# Reading a minibinder interface, edit by edit

The target is a tail assembly chaperone, or possibly one domain of it.

Target sequence: MAIQRIIIDVAMLDGTEHTGLVITTADRMQLAATARRHKWGTLQDDPDRSLTFLAWCAMRRLGLFAGTWDDFVNQSETITAPETEDVDPTRPAIPAG

Starting binder sequence: SEGEVSEAQLRALSPSFRKTVRRFLRVMERSERGEGVSRAELMAAAERLADAYAKDPGDEDADLEVFFLAMSRFALALERQ

The two are predicted to dock like this:
């Protein structure tokens, strides 16, 4: 039984960066309801828009941004989420003998 | 005001969504006072609010702002559980 946290990083067009923003149940419920209202489809259908919305929710909740959703879309640059698959770069390549 | 829905914001909502928001806020107030609101009850209130928001034909900007403020209180209530 694995618990996965959704953690996002946000880069704003003015050069500020916010890392380690933890997405809550409330954020995900807001995305789901908003996506239903506007027929956005699933996260899989448009991941950039969905991640941007989650970032807006988190930053508003944390007091890091005070603007509207439209303001956020126009002022954010990059939203990234960590991959859920772990690739261990220390795994050695063993030459065939 | 950042965690608080104003009367003006409530008046901008459709009557049906306003009623749902007021009911939701009542649950949040009980939770904030420590009056025995379970996690299940919090989740159910939030689900009803989210469903009402998704279906409401009202003004998008007004609805979204109220929904966000209400869900922010829900987030804090969950954290305190």

All structures and binding effects here were computed, and none has been tested by experiment.

## Candidate 1

The binder received A50M, A54G and D56E. In helix 3, A50 had grazed target A33 and A54 had packed against target A33 and R36; loop residue D56 had brushed target R37.

With these edits in place, predicted binding fell sharply from the starting baseline. M50 reached target M29 and A33, but G54 lost alanine's packing and binder D51 lost its salt bridge to target R36. Added bulk beside a flexible glycine may have unseated the helix.

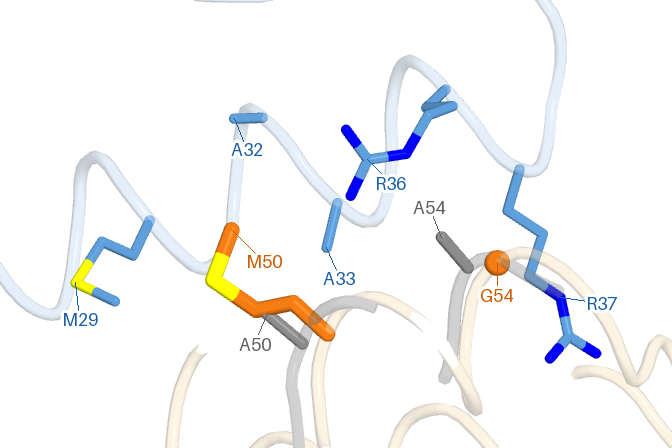
A50M and A54G near target M29, A33 and R36, with old side chains gray, new ones orange and target residues blue. In every panel, a dashed line is a polar contact in that particular model; the discussion ignores those that don't recur across predictions.

## Candidate 2

Next came D51E, Y53F and L78P. D51 had paired with target R36, Y53 had lain against target A33, T34 and R37, and L78 in helix 4 had touched target T25.

The predicted verdict was a large loss. E51 and F53 preserved their contacts, while P78 had no steady partner. Proline lacks the backbone hydrogen a helix needs, making it a plausible culprit.

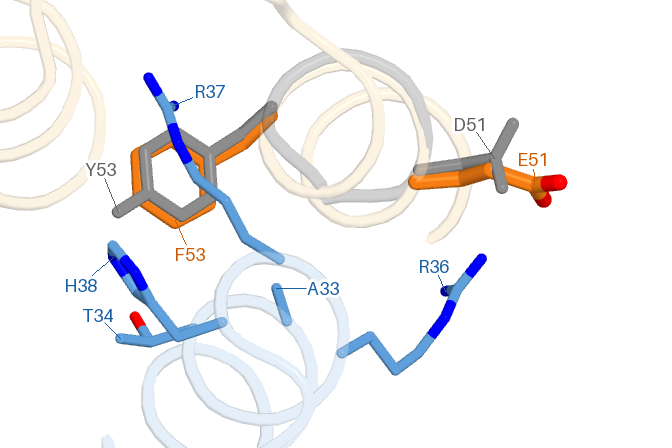
Y53F and D51E with target A33, T34, R36, R37 and H38.

## Candidate 3

A50D altered the alanine beside target A33, and E60Q replaced a helix 4 glutamate hydrogen-bonded to target H38.

The modeled outcome against the baseline was a heavy loss. Q60 still touched target H38, without the hydrogen bond. D50 pressed against target M29 and A33, where shedding water from a charged group was probably costly.

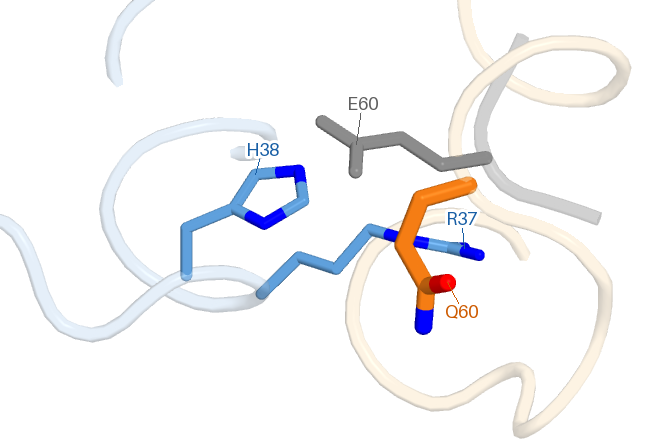
E60Q beside target R37 and H38.

## Candidate 4

G3F changed a loop residue with no steady target contact. E60P replaced the glutamate bonded to target H38.

Following these edits, predicted binding was enhanced, and this candidate became the baseline. F3 packed against target R61, P60 only skimmed target R37 and H38, and binder Y53 gained a hydrogen bond to target T34. The ring may have added useful packing, or proline may have steadied the start of helix 4.

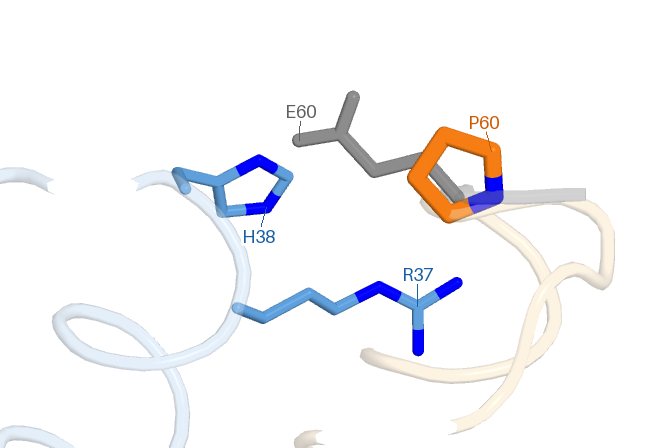
E60P beside target R37 and H38.

## Candidate 5

P60I, F68L and L78I all lay in helix 4. P60 had skimmed target R37 and H38, F68 had covered target C57, R60 and R61, and L78 had met target T25.

The modeled complex was about as stable as the baseline, which was kept. I60 packed on target R37 and H38, L68 met target W56 and R60, and I78 lost contact. Neither the ring at 68 nor the touch on target T25 seemed essential.

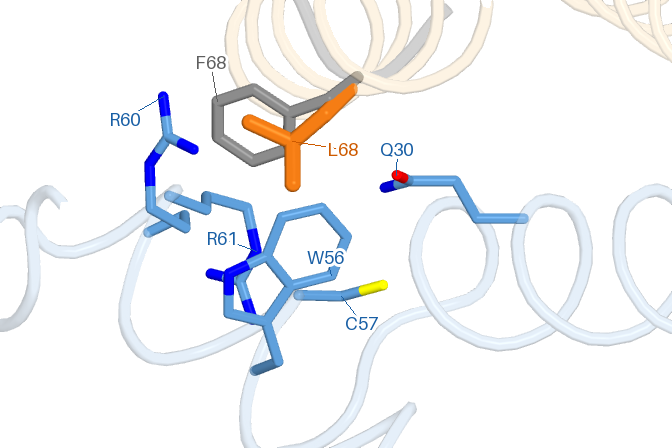
F68L among target Q30, W56, C57, R60 and R61.

## Candidate 6

D56Q, D63I and E65L removed acidic side chains. D56 had made a backbone hydrogen bond to target R37, while D63 and E65 had formed salt bridges with target R37 and R60, respectively.

With these edits in place, computed binding dropped steeply. The replacements hardly reached those arginines, and binder Y53 lost its backbone bond to target R37. A new bridge from binder D59 to that arginine apparently could not make up for the disrupted network.

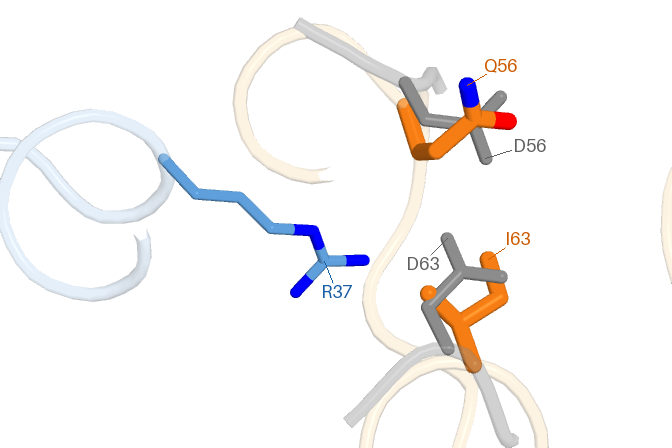
D63I and D56Q around target R37.

## Candidate 7

This candidate combined A54G, F74R and L78V. A54 had rested on target A33 and R36, F74 in helix 4 on target A26 and M29, and L78 on target T25.

The predicted verdict was a severe loss. R74 and V78 found no steady partners. As in candidate 1, G54 lost its packing and binder D51's salt bridge disappeared, suggesting that alanine helped seat helix 3.

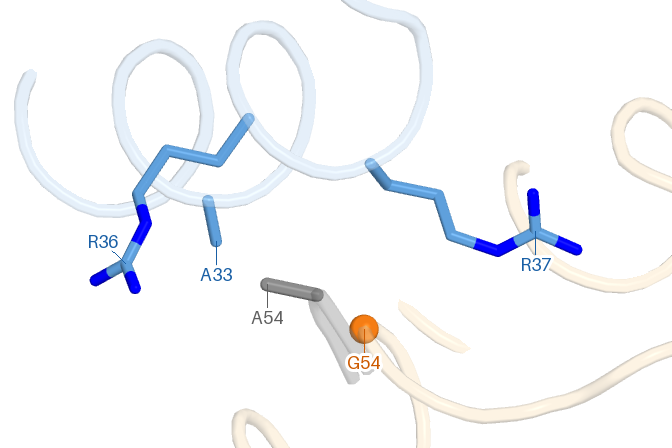
A54G near target A33, R36 and R37.

## Candidate 8

D56E lengthened the loop residue whose backbone bonded to target R37. F74Y added a hydroxyl to the ring lying on target A26 and M29.

Relative to the baseline, the computed outcome was a large loss. E56 kept its bond, but Y74 left target A26, and binder Y53 lost its hydrogen bonds to target T34 and R37. The loop may have shifted, or the hydroxyl may have suited the nonpolar patch poorly.

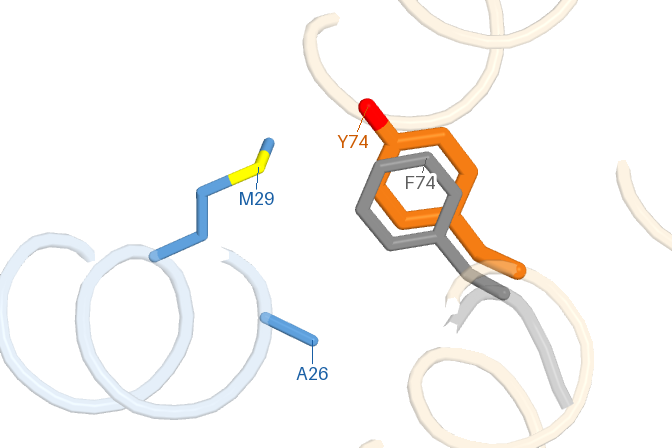
F74Y beside target A26 and M29.

## Candidate 9

E47S and K55R changed helix 3, where E47 had grazed target M29 and K55 had sat near the like charge of target R36.

Following these edits, predicted binding was essentially unaltered, and the baseline stood. S47 still grazed target M29, while R55 had no steady contact. The apparent repulsion had probably cost little.

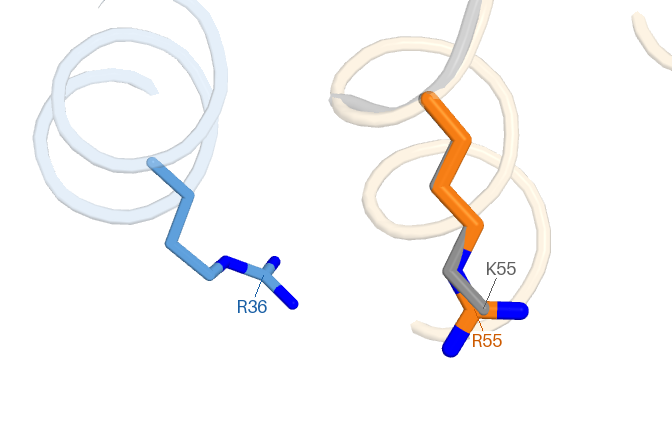
K55R near target R36.

## Candidate 10

The edits were A8R, D63E and F68N. A8 in helix 1 had made no steady contact, D63 had paired with target R37, and F68 had covered target C57, R60 and R61.

The complex was predicted to be more stable, and all three edits entered the baseline. R8 stayed clear of the target and E63 kept the salt bridge. N68 hydrogen-bonded to target Q30 and R60 and packed on W56, while binder S72 and A75 met target R61. An amide can both donate and accept hydrogen bonds, which may suit this partly polar site, though its contribution was not isolated.

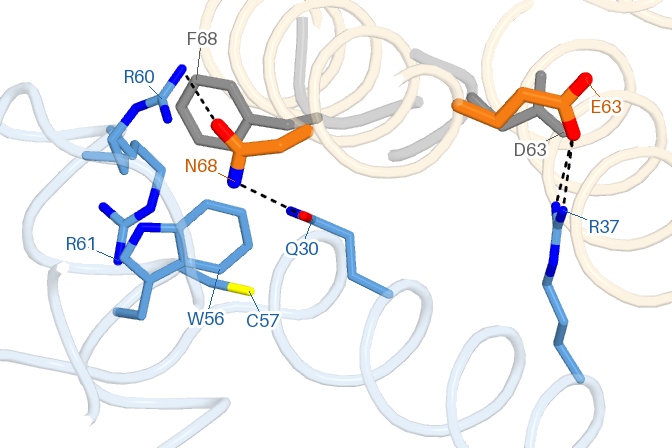
F68N and D63E among target Q30, R37, W56, C57, R60 and R61.

## Candidate 11

Y53Q and F74Y changed two aromatic residues. Y53 had spanned target A33, T34 and R37, and F74 had covered target A26 and M29.

With both in place, modeled binding fell. Q53 held only target R37, and Y74 only target A26. Reduced packing at either site could explain the decline.

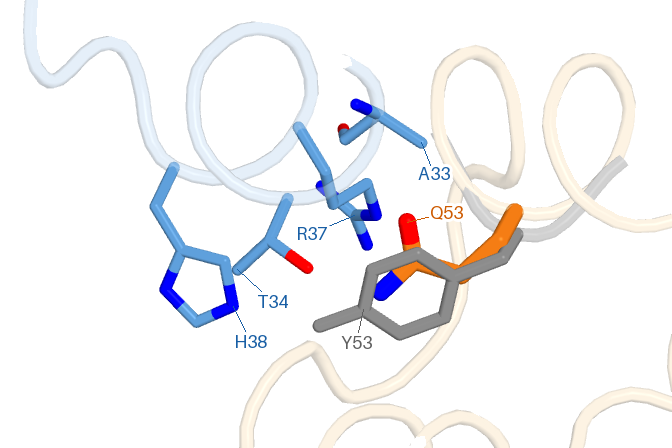
Y53Q with target A33, T34, R37 and H38.

## Candidate 12

M43K replaced a helix 3 residue lightly touching target T25 and M29. E65M replaced the salt-bridge partner of target R60.

The predicted verdict was neutral, leaving the baseline unchanged. K43 had no steady contact, while M65 packed against target W56 and T68. That packing may have offset the missing bridge.

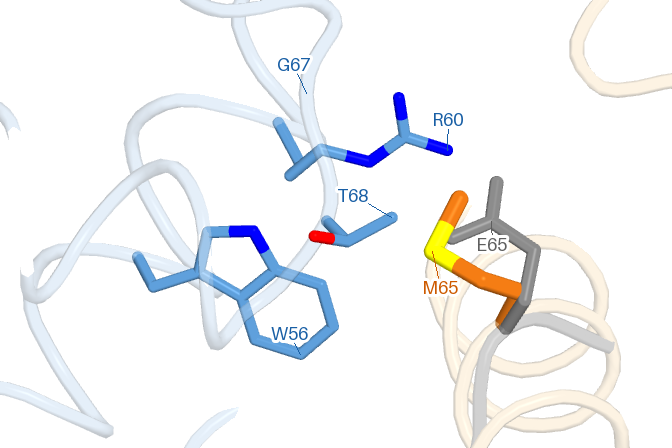
E65M near target W56, R60 and T68.

## Candidate 13

A46I, Y53L and S72E were tried together. A46 had brushed target M29, Y53 had spanned target A33, T34 and R37, and S72 had rested on target R61.

The modeled outcome was a large loss against the baseline. The binder could not be placed reliably, so there were no trustworthy contacts to explain why.

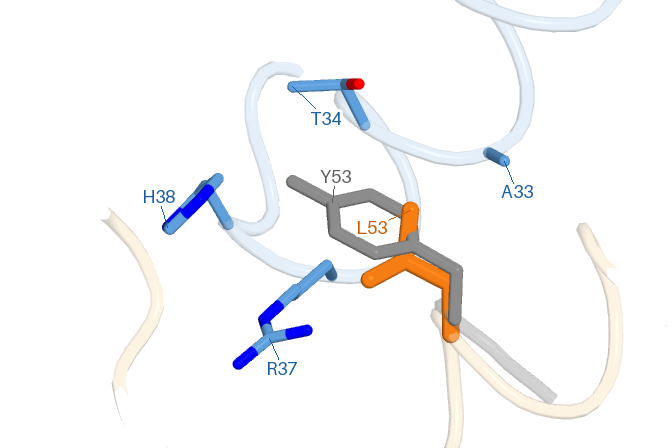
Y53L, laid onto the earlier design's pose, with target A33, T34, R37 and H38.

## Candidate 14

P60E, F67L and N68H altered helix 4. P60 had skimmed target R37 and H38, F67 had packed on target Q30 and A33, and N68 had bonded to target Q30 and R60.

Following these edits, predicted binding was reduced. E60 regained the bond to target H38, but L67 lost target A33, H68 lost the bond to target R60, and binder M71 left target A26 and M29. The middle of the helix probably fitted less closely.

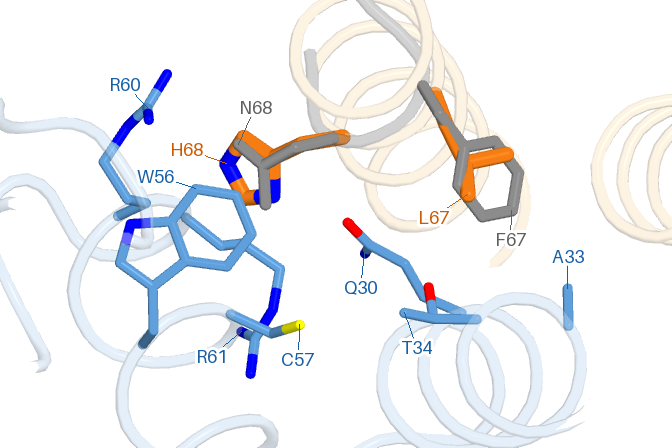
N68H and F67L among target Q30, A33, W56, C57 and R60.

## Candidate 15

E63Y and E65D replaced the glutamates paired with target R37 and R60, respectively.

The modeled complex was less stable than the baseline. D65 kept its salt bridge, whereas Y63 offered target R37 only packing. Losing the charge at 63 was the likelier cause.

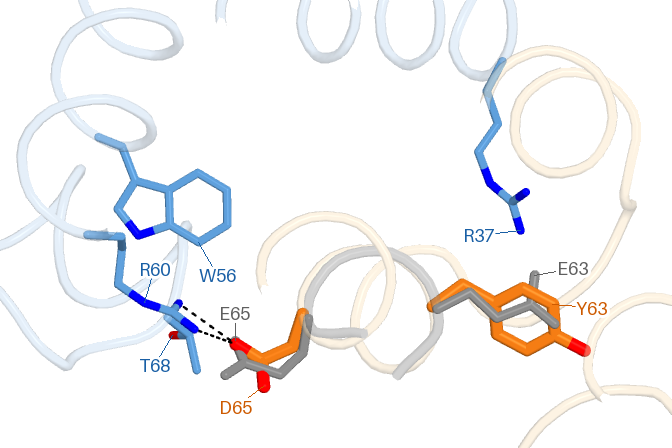
E65D and E63Y with target R37, W56, R60 and T68.

## Candidate 16

This candidate carried E47R, E65L and F74R. E47 had grazed target M29, E65 had paired with target R60, and F74 had covered target A26 and M29.

With these edits in place, predicted binding fell sharply. All three new side chains made only glancing contact. Unlike methionine, L65 gained no packing in exchange for the bridge, and charged R74 was probably ill suited to a nonpolar patch.

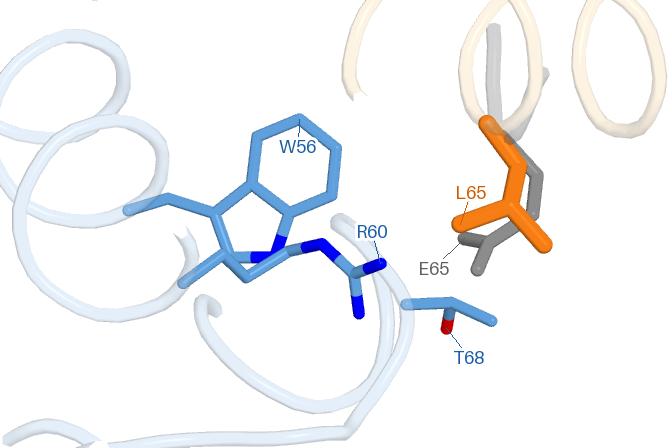
E65L near target W56, R60 and T68.

## Candidate 17

F3L replaced the ring lying on target R61, and E65N the acid paired with target R60.

The computed verdict was a loss. L3 had no steady contact, binder A75 also left target R61, and N65 touched only target T68. Weaker hold on either arginine could have been responsible.

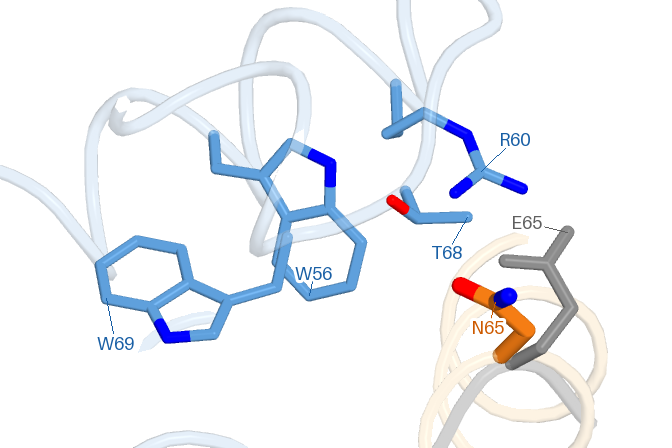
E65N among target W56, R60, T68 and W69.

## Candidate 18

The edits were Y53F, K55R and L69Y. Y53 had spanned target A33, T34 and R37, K55 had sat near target R36, and L69 in helix 4 had brushed target R60.

The predicted outcome was a wash, so the baseline remained. Binder F53 reproduced tyrosine's contacts, R55 grazed target R36, and Y69 packed on target R60. At 53, the ring apparently mattered more than the hydroxyl.

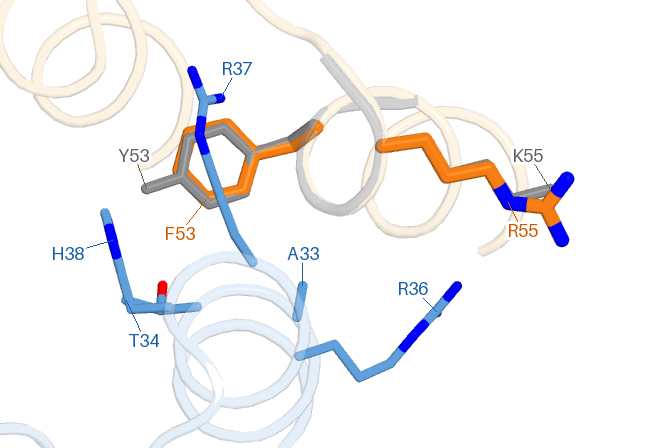
Y53F and K55R with target A33, T34, R36, R37 and H38.

## What the target favors

Candidate 10 was the best overall, carrying G3F, A8R, E60P, D63E and F68N. Its interface was modeled with confidence, and its predicted binding far exceeded that of the starting design.

Final sequence: SEFEVSERQLRALSPSFRKTVRRFLRVMERSERGEGVSRAELMAAAERLADAYAKDPGDPDAELEVFNLAMSRFALALERQ

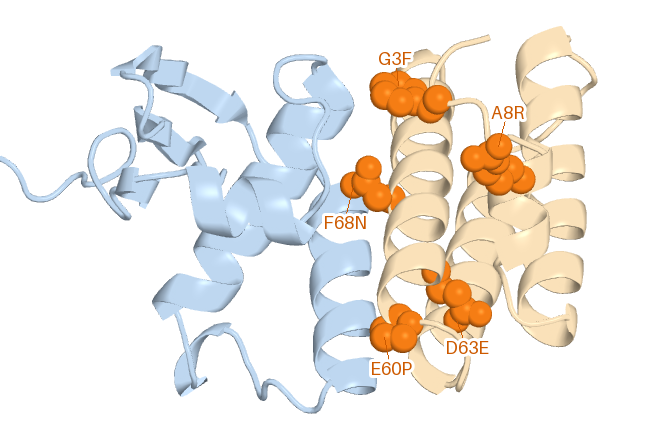
The final complex, with the target pale blue, the binder pale orange and side chains that differ from the start as orange spheres.

Because edits came in groups, individual preferences remain inferences. The predictions favor nonpolar coverage of the target helix bearing A26, M29 and A33, using an aromatic ring at binder 53, alanine at 54, phenylalanine at 67 and 74, and methionine at 71. Binder L64 adds packing against target F53, W56 and W69.

Around this core, they favor acids at binder 51 and 63 for target R36 and R37, with the loop at 56 to 58 offering backbone bonds to the latter. Asparagine at binder 68 links target Q30 and R60, and phenylalanine at binder 3 covers target R61. Binder 65 can apparently use either glutamate for a salt bridge or methionine for packing.

The predictions argue against bulk or charge at binder 50, glycine at 54, replacing aspartate at 56, losing the ring at 53 or the acid at 63, tyrosine or arginine at 74, and proline late in helix 4.